The target was a DUF222 domain-containing protein from Nocardioides, possibly just one domain of it. Its site was a mostly helical, arginine-rich surface with a short loop beside it.

Target sequence: MTTTEPLTAAAVAAMRREVQVSLDGPSELDDAARFDLLRALEELVCTATAAQAAVAADLAEWVEADHESLGVPASRRGQGVGAMIARARRESPHRGQRHLGLARVVRTELPHTWAAWRAGRVTEWRATVMARETACLSLEDRLAIDELLAADHDVFEAMSEREVVGGVQTEAARLDAEAVTARRRNRPSHR

Starting 65-residue minibinder: EKLEFQIKKIIDSLENFNEGISKESALFFAEYFREKIEESDDPTDQDKEDLKKLLKLIKKLFEDD

Co-folded model of the target and the binder:
């Protein structure tokens, strides 16, 4: 009986219109309810940007598959998707390509950050900081840092940006030291 | 400033037989860095060279297949 309906432009437009109409009406909210509304709206914005990332990644997969079926060489598959995303989001083609990159990295390589972002617990900017600060690390280290910092949504949400950046740097240094030790244990005897 | 340090780390890792930096992560960082260069009032020649080098490395390592 109960199933999750697919997300469509029409469904989202209906949600947007409901908010728009409510803004025009008289407000009887007390201060606590206004705070709750402000928080709920922020969570909606965060989840909406995560949904944009999921849709962008899906669009890119579809375009790349279409290009493959048309015989486009692998090096050119997906050309133009960044511009499509930018047009939809009303931003520069360059920013559209960055947002596609963010979507791909976070959804597959930072799953705890992704979960927090789609749940409305952190912003698209927090997801960007995680992707930026871990970009120089191996996938294994990114996954480990993501779990450490982002698995507990309450803790992750409460961190300042400085705490996130510092946390990544501290754990990256610890993991690097661990990798050096592991390589010494696994190194064959040398003559 | 820190981005300048990070791009050099990514380049160094890719040049020295990268053990896990993904194509997606390298590409994301390259686009982020490009945007910051374009927003800068006074980007250095070194930053422009580092970006070009990173993009060449990504193409060489991940797009030959």
């Amino acid at each position: 009986m109960t199933t999750t309906e697919p997300l469509t432009a029409a469904a989202v437009a209906a949600m947007r219109r409901e908010v728009q109409v409510s803004l025009d009406g008289p407000s009887e909210l007390d201060d606590a309810a206004r705070f709750d509304l402000l928080r709920a709206l922020e969570e909606l914005v965060c989840t909406a940007t995560a949904a944009q990332a999921a849709v962008a990644a899906d669009l890119a997969e579809w375009v790349e598959a279409d290009h493959e079926s048309l015989g486009v060489p692998a090096s050119r598959r997906g050309q133009g998707v960044g511009a499509m995303i930018a047009r939809a989001r009303r931003e520069s083609p360059h920013r559209g390509q960055r947002h596609l990159g963010l979507a791909r990295v976070v959804r597959t390589e930072l799953p705890h950050t992704w979960a927090a972002w789609r749940a409305g617990r952190v912003t698209e900017w927090r997801a960007t900081v995680m992707a930026r600060e871990t970009a120089c690390l191996s996938l294994e280290d990114r996954l480990a840092i993501d779990e450490l910092l982002a698995a507990d949504h309450d803790v992750f949400e409460a961190m300042s940006e400085r705490e996130v950046v510092g946390g990544v740097q501290t754990e990256a240094a610890r993991l690097d030291a661990e990798a050096v030790t592991a390589r010494r244990r696994n190194r064959p005897s040398h003559r | 400033e820190k981005l300048e340090f990070q791009i050099k780390k990514i380049i160094d890792s890719l040049e020295n037989f990268n053990e896990g930096i993904s194509k997606e992560s390298a590409l994301f960082f390259a686009e982020y860095f490009r945007e910051k260069i374009e927003e800068s009032d006074d980007p250095t020649d070194q930053d422009k060279e580092d970006l070009k080098k990173l993009l060449k490395l990504i193409k060489k390592l991940f797009e030959d297949d």

All structures and binding outcomes here were computed, not measured. Below, residues numbered up to 65 are the binder's and higher numbers are the target's.

At the start, the binder's helix 2 laid Phe28 and Tyr32 against the target's helices, while Glu35 and Glu39 paired with target arginines. Helix 1 and the following loop met the target around Cys136. Each variant was compared with the template, meaning the best design up to that point.

After Ile21Gly, Arg34Phe and Glu35Asp, the binder showed a large loss in predicted affinity. In the template, loop residue Ile21 rested on the target's Cys136, Arg34 hydrogen-bonded to His94, and Glu35 formed salt bridges with Arg95 and Arg98. The variant had no reliable pose. Glycine may have loosened the loop, and aspartate may have fallen short of the arginines, but no swap was isolated.

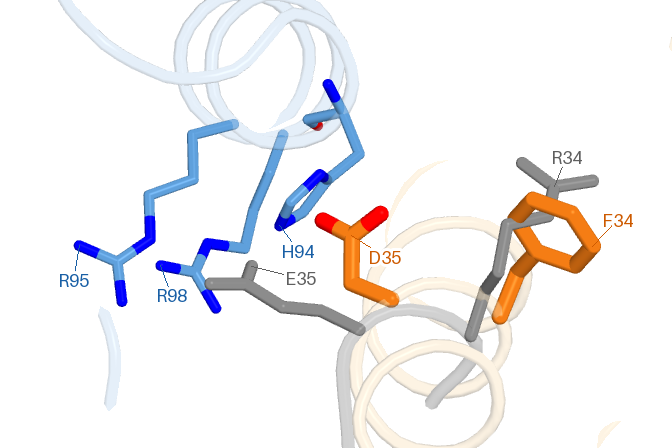
Glu35Asp and Arg34Phe near the target's His94, Arg95 and Arg98, with old side chains gray, new ones orange and target residues blue. Dashes in these pictures mark polar contacts in a single prediction; the discussion ignores those that don't recur across predictions.

With Ile10Met, Glu19Ala and Glu31Ala, predicted binding improved, and this became the template. Met10 in helix 1 kept the contacts with Ala135 and Cys136, while Ala19 only grazed the target's loop. Ala31 in helix 2 lay against Gln97 and Arg98, as the glutamate had. Elsewhere, Ser25 gained a hydrogen bond to the Ala135 backbone and Gln6 lost one to the Arg132 backbone. These shifts did not clearly explain the gain.

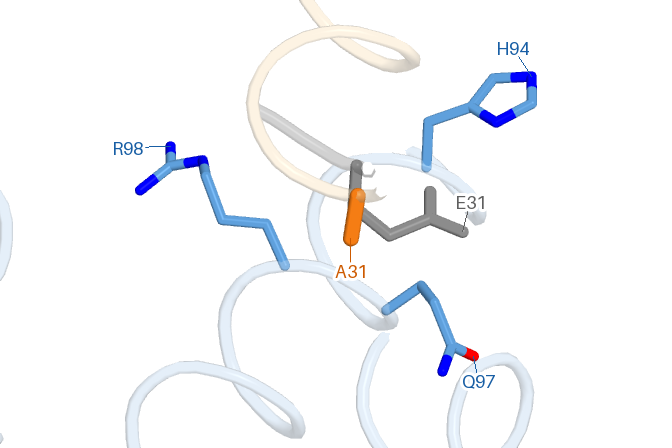
Glu31Ala beside the target's His94, Gln97 and Arg98.

Between the template and a Tyr32Phe variant, neither was predicted to bind better, so tyrosine stayed. Phenylalanine kept the packing against Arg98, Trp125, Thr128 and Arg132 but lost the hydrogen bond to Arg132. That suggested the ring mattered more than the hydroxyl.

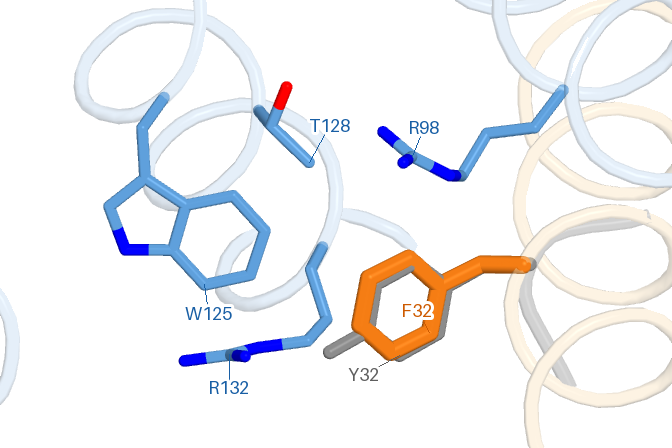
Tyr32Phe among the target's Arg98, Trp125, Thr128 and Arg132.

Ser22Ala, Ala31Gly and Glu38Lys brought a large drop in computed affinity. Loop residue Ser22 had hydrogen-bonded to the target's Glu109 and Arg142, which an alanine side chain cannot do. Glycine may also have destabilized helix 2, and Lys38 added positive charge near His94 on an already basic surface. Without a trustworthy pose, these remained guesses.

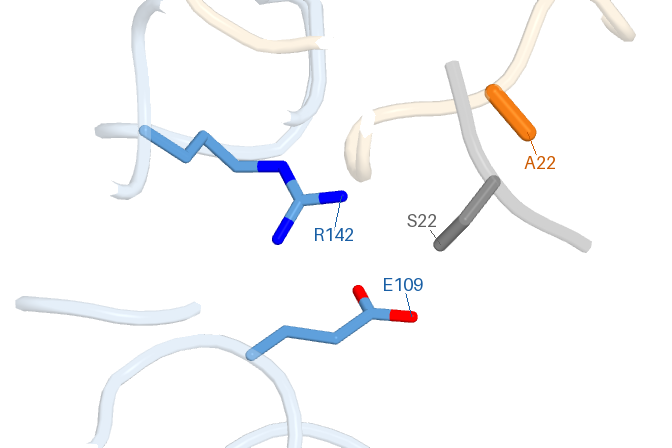
Ser22Ala laid onto the template's pose, near the target's Glu109 and Arg142.

For Ala19Glu, Ile21Leu, Glu24Asp and Phe28Leu, the modelled verdict was weaker binding. Glu19 made no consistent contact, Leu21 touched Leu137 as well as Cys136, and Asp24 still held a negative charge near Glu109. Leu28 covered much of the phenylalanine's patch, reaching Arg98 but losing Arg132. Ser22 lost its bond to Arg142, and Ser25 switched its hydrogen bond from Ala135 to Glu109. Removing the ring was one plausible cause among several.

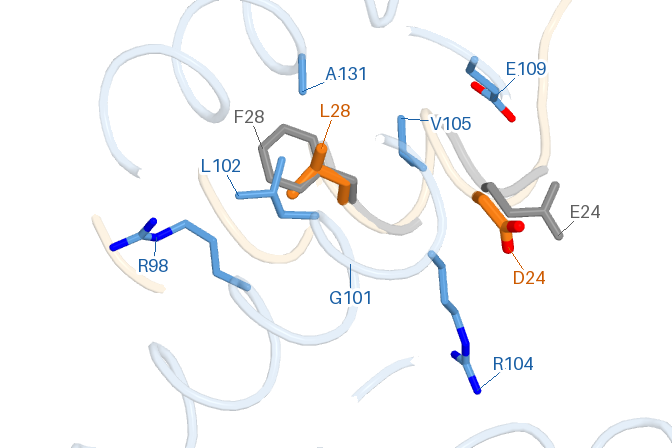
Phe28Leu and Glu24Asp with the target's Arg98, Gly101, Leu102, Val105, Glu109 and Ala131.

Of the template and a Phe28Trp variant, the better predicted binder was the template, by far. Phe28 sat on Gly101, Leu102, Val105, Ala131 and Arg132. Tryptophan kept those, added Arg98 and Thr128, and hydrogen-bonded to the Arg98 backbone. However, the binder's Tyr32 came away from Trp125 and Thr128, and Ser22 lost Arg142. The larger ring probably made its own contacts at its neighbors' expense.

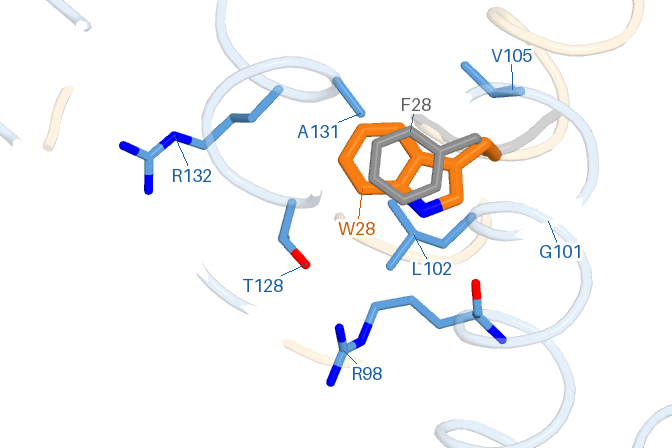
Phe28Trp against the target's Arg98, Gly101, Leu102, Val105, Thr128, Ala131 and Arg132.

After Asp50Ala, the binder gained predicted affinity, and the swap was carried forward. This helix 3 position had no lasting contact with the target before or after, though Phe29 newly reached Cys136. Alanine favors helices more than aspartate does, so the benefit may have come through the binder's own fold.

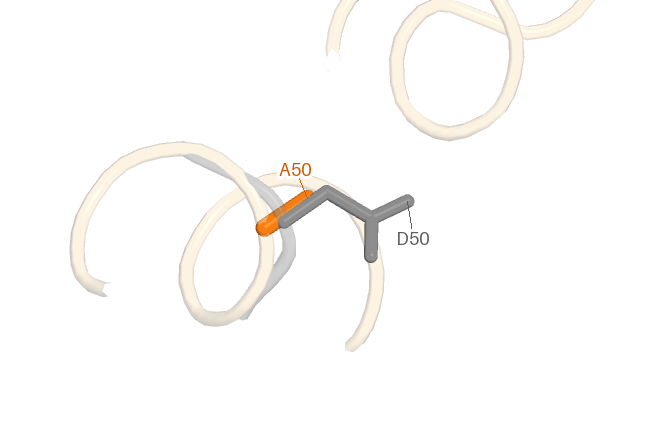
Asp50Ala, with no target residue close enough to draw.

With Ser22His, Glu24Asn, Ser25Pro and Tyr32Ile, computed binding worsened sharply. His22 still bonded to Glu109, and Asn24 removed a like charge near it. Pro25 made new packing contacts but gave up the bond to the Ala135 backbone, while Ile32 kept Arg98 and Arg132 but missed Trp125 and Thr128. Since phenylalanine had been tolerated at 32, the missing aromatic ring was a reasonable suspect, as was the proline.

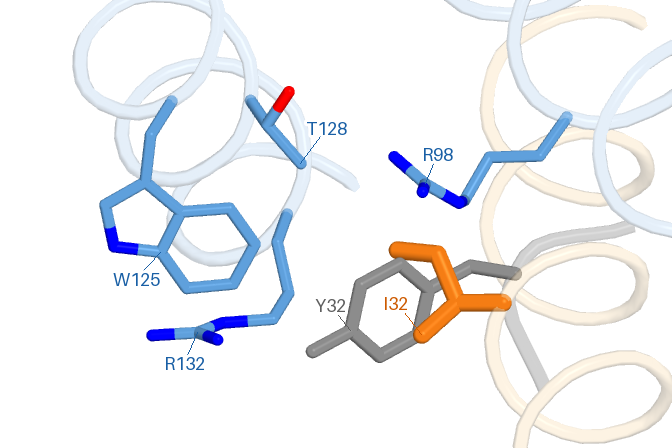
Tyr32Ile with the target's Arg98, Trp125, Thr128 and Arg132.

Between the template and a variant carrying Ile21Val, Ser22Thr, Ser25Ala and Glu38Ala, the predictions favored the variant, which became the new template. Val21 stayed on Cys136, and Ala38 on His94. Thr22 preserved the hydrogen bond to Glu109 and added packing against Glu109 and Leu139, while Ala25 traded its hydrogen bond for nonpolar contact with Ala135. Nearby, Ser13 gained a bond to the Cys136 backbone and Gly20 lost its backbone bond to Leu139. A snugger fit around the target's loop may have been the shared effect.

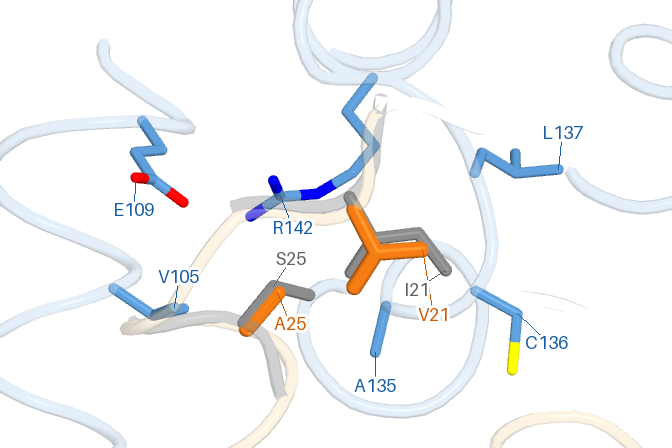
Ser25Ala and Ile21Val near the target's Glu109, Ala135, Cys136 and Leu137.

Thr22Val, Ala25Gly, Ala31Pro and Asp64Gln cost a great deal of predicted affinity, and the binder could not be placed reliably. Valine lacked the hydroxyl that had bonded to Glu109, and glycine lacked the methyl that had met Ala135. Proline likely disrupted helix 2 where it faced Gln97 and Arg98. Asp64, in the tail, had only brushed Ala74 and Ser75.

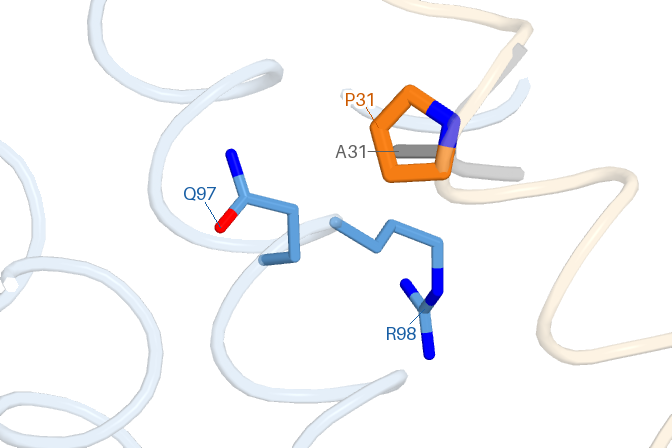
Ala31Pro laid onto the template's pose, beside the target's Gln97 and Arg98.

The computed verdict on Ser13Lys, Ala25Gly, Tyr32Lys and Glu35Asp was much weaker binding. No dependable pose emerged, so only the old contacts offered clues. Lysines replaced a small residue against Cys136 and an aromatic ring between Arg98 and Arg132, inviting crowding at the former and repulsion at the latter. Gly25 and Asp35 had each appeared in an earlier losing variant, but never alone.

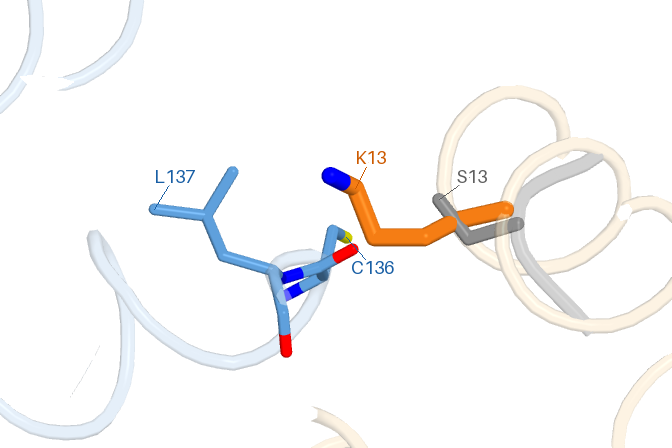
Ser13Lys laid onto the template's pose, near the target's Cys136 and Leu137.

When Tyr32Phe was tried on the updated template, neither design came out ahead in predicted binding, and tyrosine was kept. Again the packing survived and only the hydrogen bond to Arg132 disappeared, reinforcing the idea that the hydroxyl contributed little.

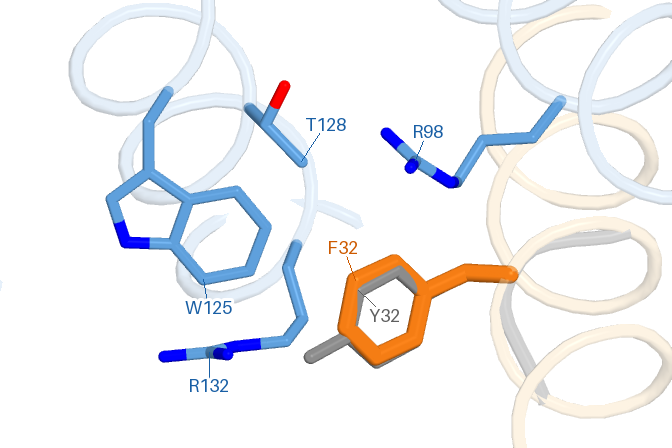
Tyr32Phe with the target's Arg98, Trp125, Thr128 and Arg132.

After Ser13Ala, modelled affinity was about level with the template, which stayed unchanged. Alanine in helix 1 still touched Cys136 but could not bond to its backbone. Meanwhile, Gly20 regained its backbone bond with Leu139, so one bond may have offset the other.

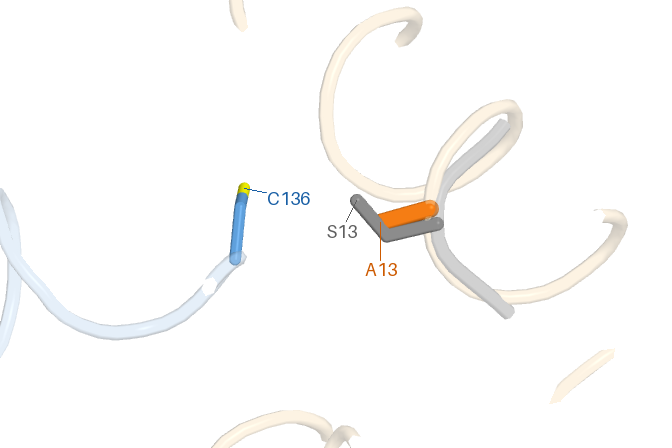
Ser13Ala beside the target's Cys136.

With Lys9Gln, Ala19Ser, Ala31Val and Glu35Leu, predicted binding deteriorated badly, leaving no credible pose. Lys9 had only skimmed Cys136, and Ala19 had bonded to Ser138 through its backbone, which serine could also do. The likelier trouble lay in helix 2: leucine could not form the salt bridges to Arg95 and Arg98, and branched valine suits a helix less well than alanine.

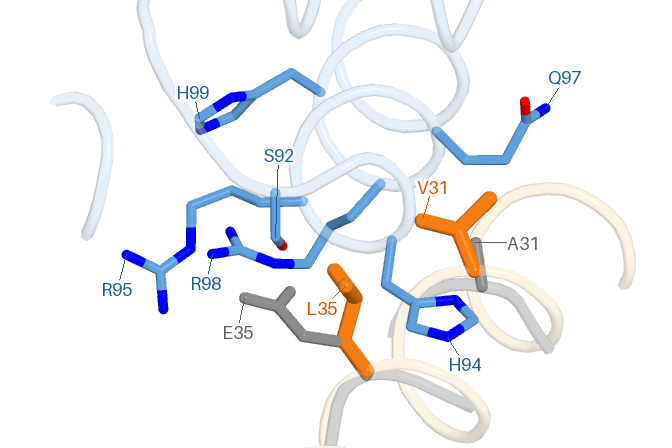
Ala31Val and Glu35Leu near the target's His94, Arg95, Gln97 and Arg98.

Of the template and a variant with Val21Trp, Phe28Ile and Asp64Tyr, the template was much the better predicted binder. The variant's placement was too uncertain to read contacts from. Tryptophan may have been too bulky beside Cys136, and isoleucine probably could not cover the broad patch under Phe28. Position 64 had been marginal to the interface.

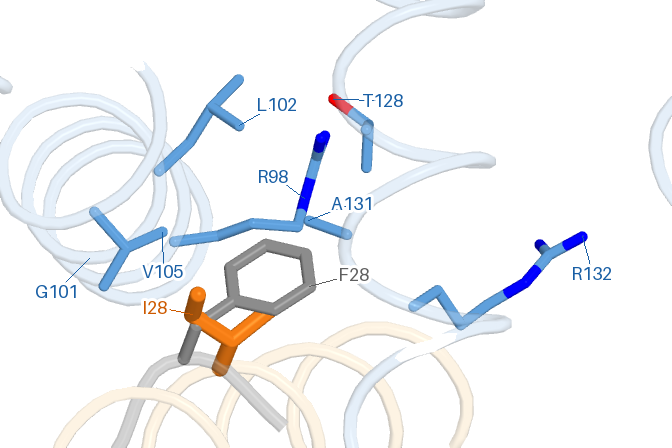
Phe28Ile with the target's Arg98, Gly101, Leu102, Val105, Thr128, Ala131 and Arg132.

The best design overall carried Ile10Met, Glu19Ala, Ile21Val, Ser22Thr, Ser25Ala, Glu31Ala, Glu38Ala and Asp50Ala. It had a confidently modelled interface and was predicted to bind far better than the start.

Final sequence: EKLEFQIKKMIDSLENFNAGVTKEAALFFAAYFREKIAESDDPTDQDKEALKKLLKLIKKLFEDD

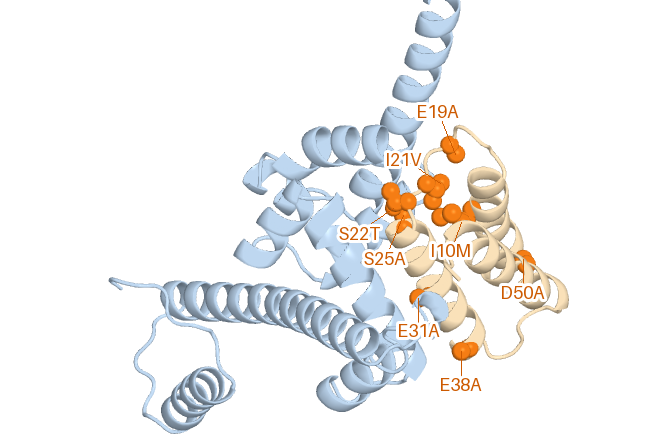
The final complex, with the target pale blue, the binder pale orange and side chains that differ from the start as orange spheres.

For this target, the predictions favored an intact helix 2 presenting phenylalanine at 28 to the patch around Gly101, Leu102 and Ala131, and tyrosine or phenylalanine at 32 to Trp125 and Thr128. Glutamates at 35 and 39 complemented the target's arginines, although 35 was never changed alone and 39 was never changed at all. Toward the target's loop, the favored combination was valine at 21, a hydroxyl-bearing threonine at 22 for Glu109, and alanine at 25, with serine or alanine at 13. Alanine also suited 31 and, away from the interface, 50.

The clearest thing to avoid was tryptophan at 28. On the weaker evidence of combined swaps, the predictions also disfavored nonaromatic residues at 28 or 32, shortening or neutralizing Glu35, removing the hydroxyl at 22, and putting glycine or proline into helix 2.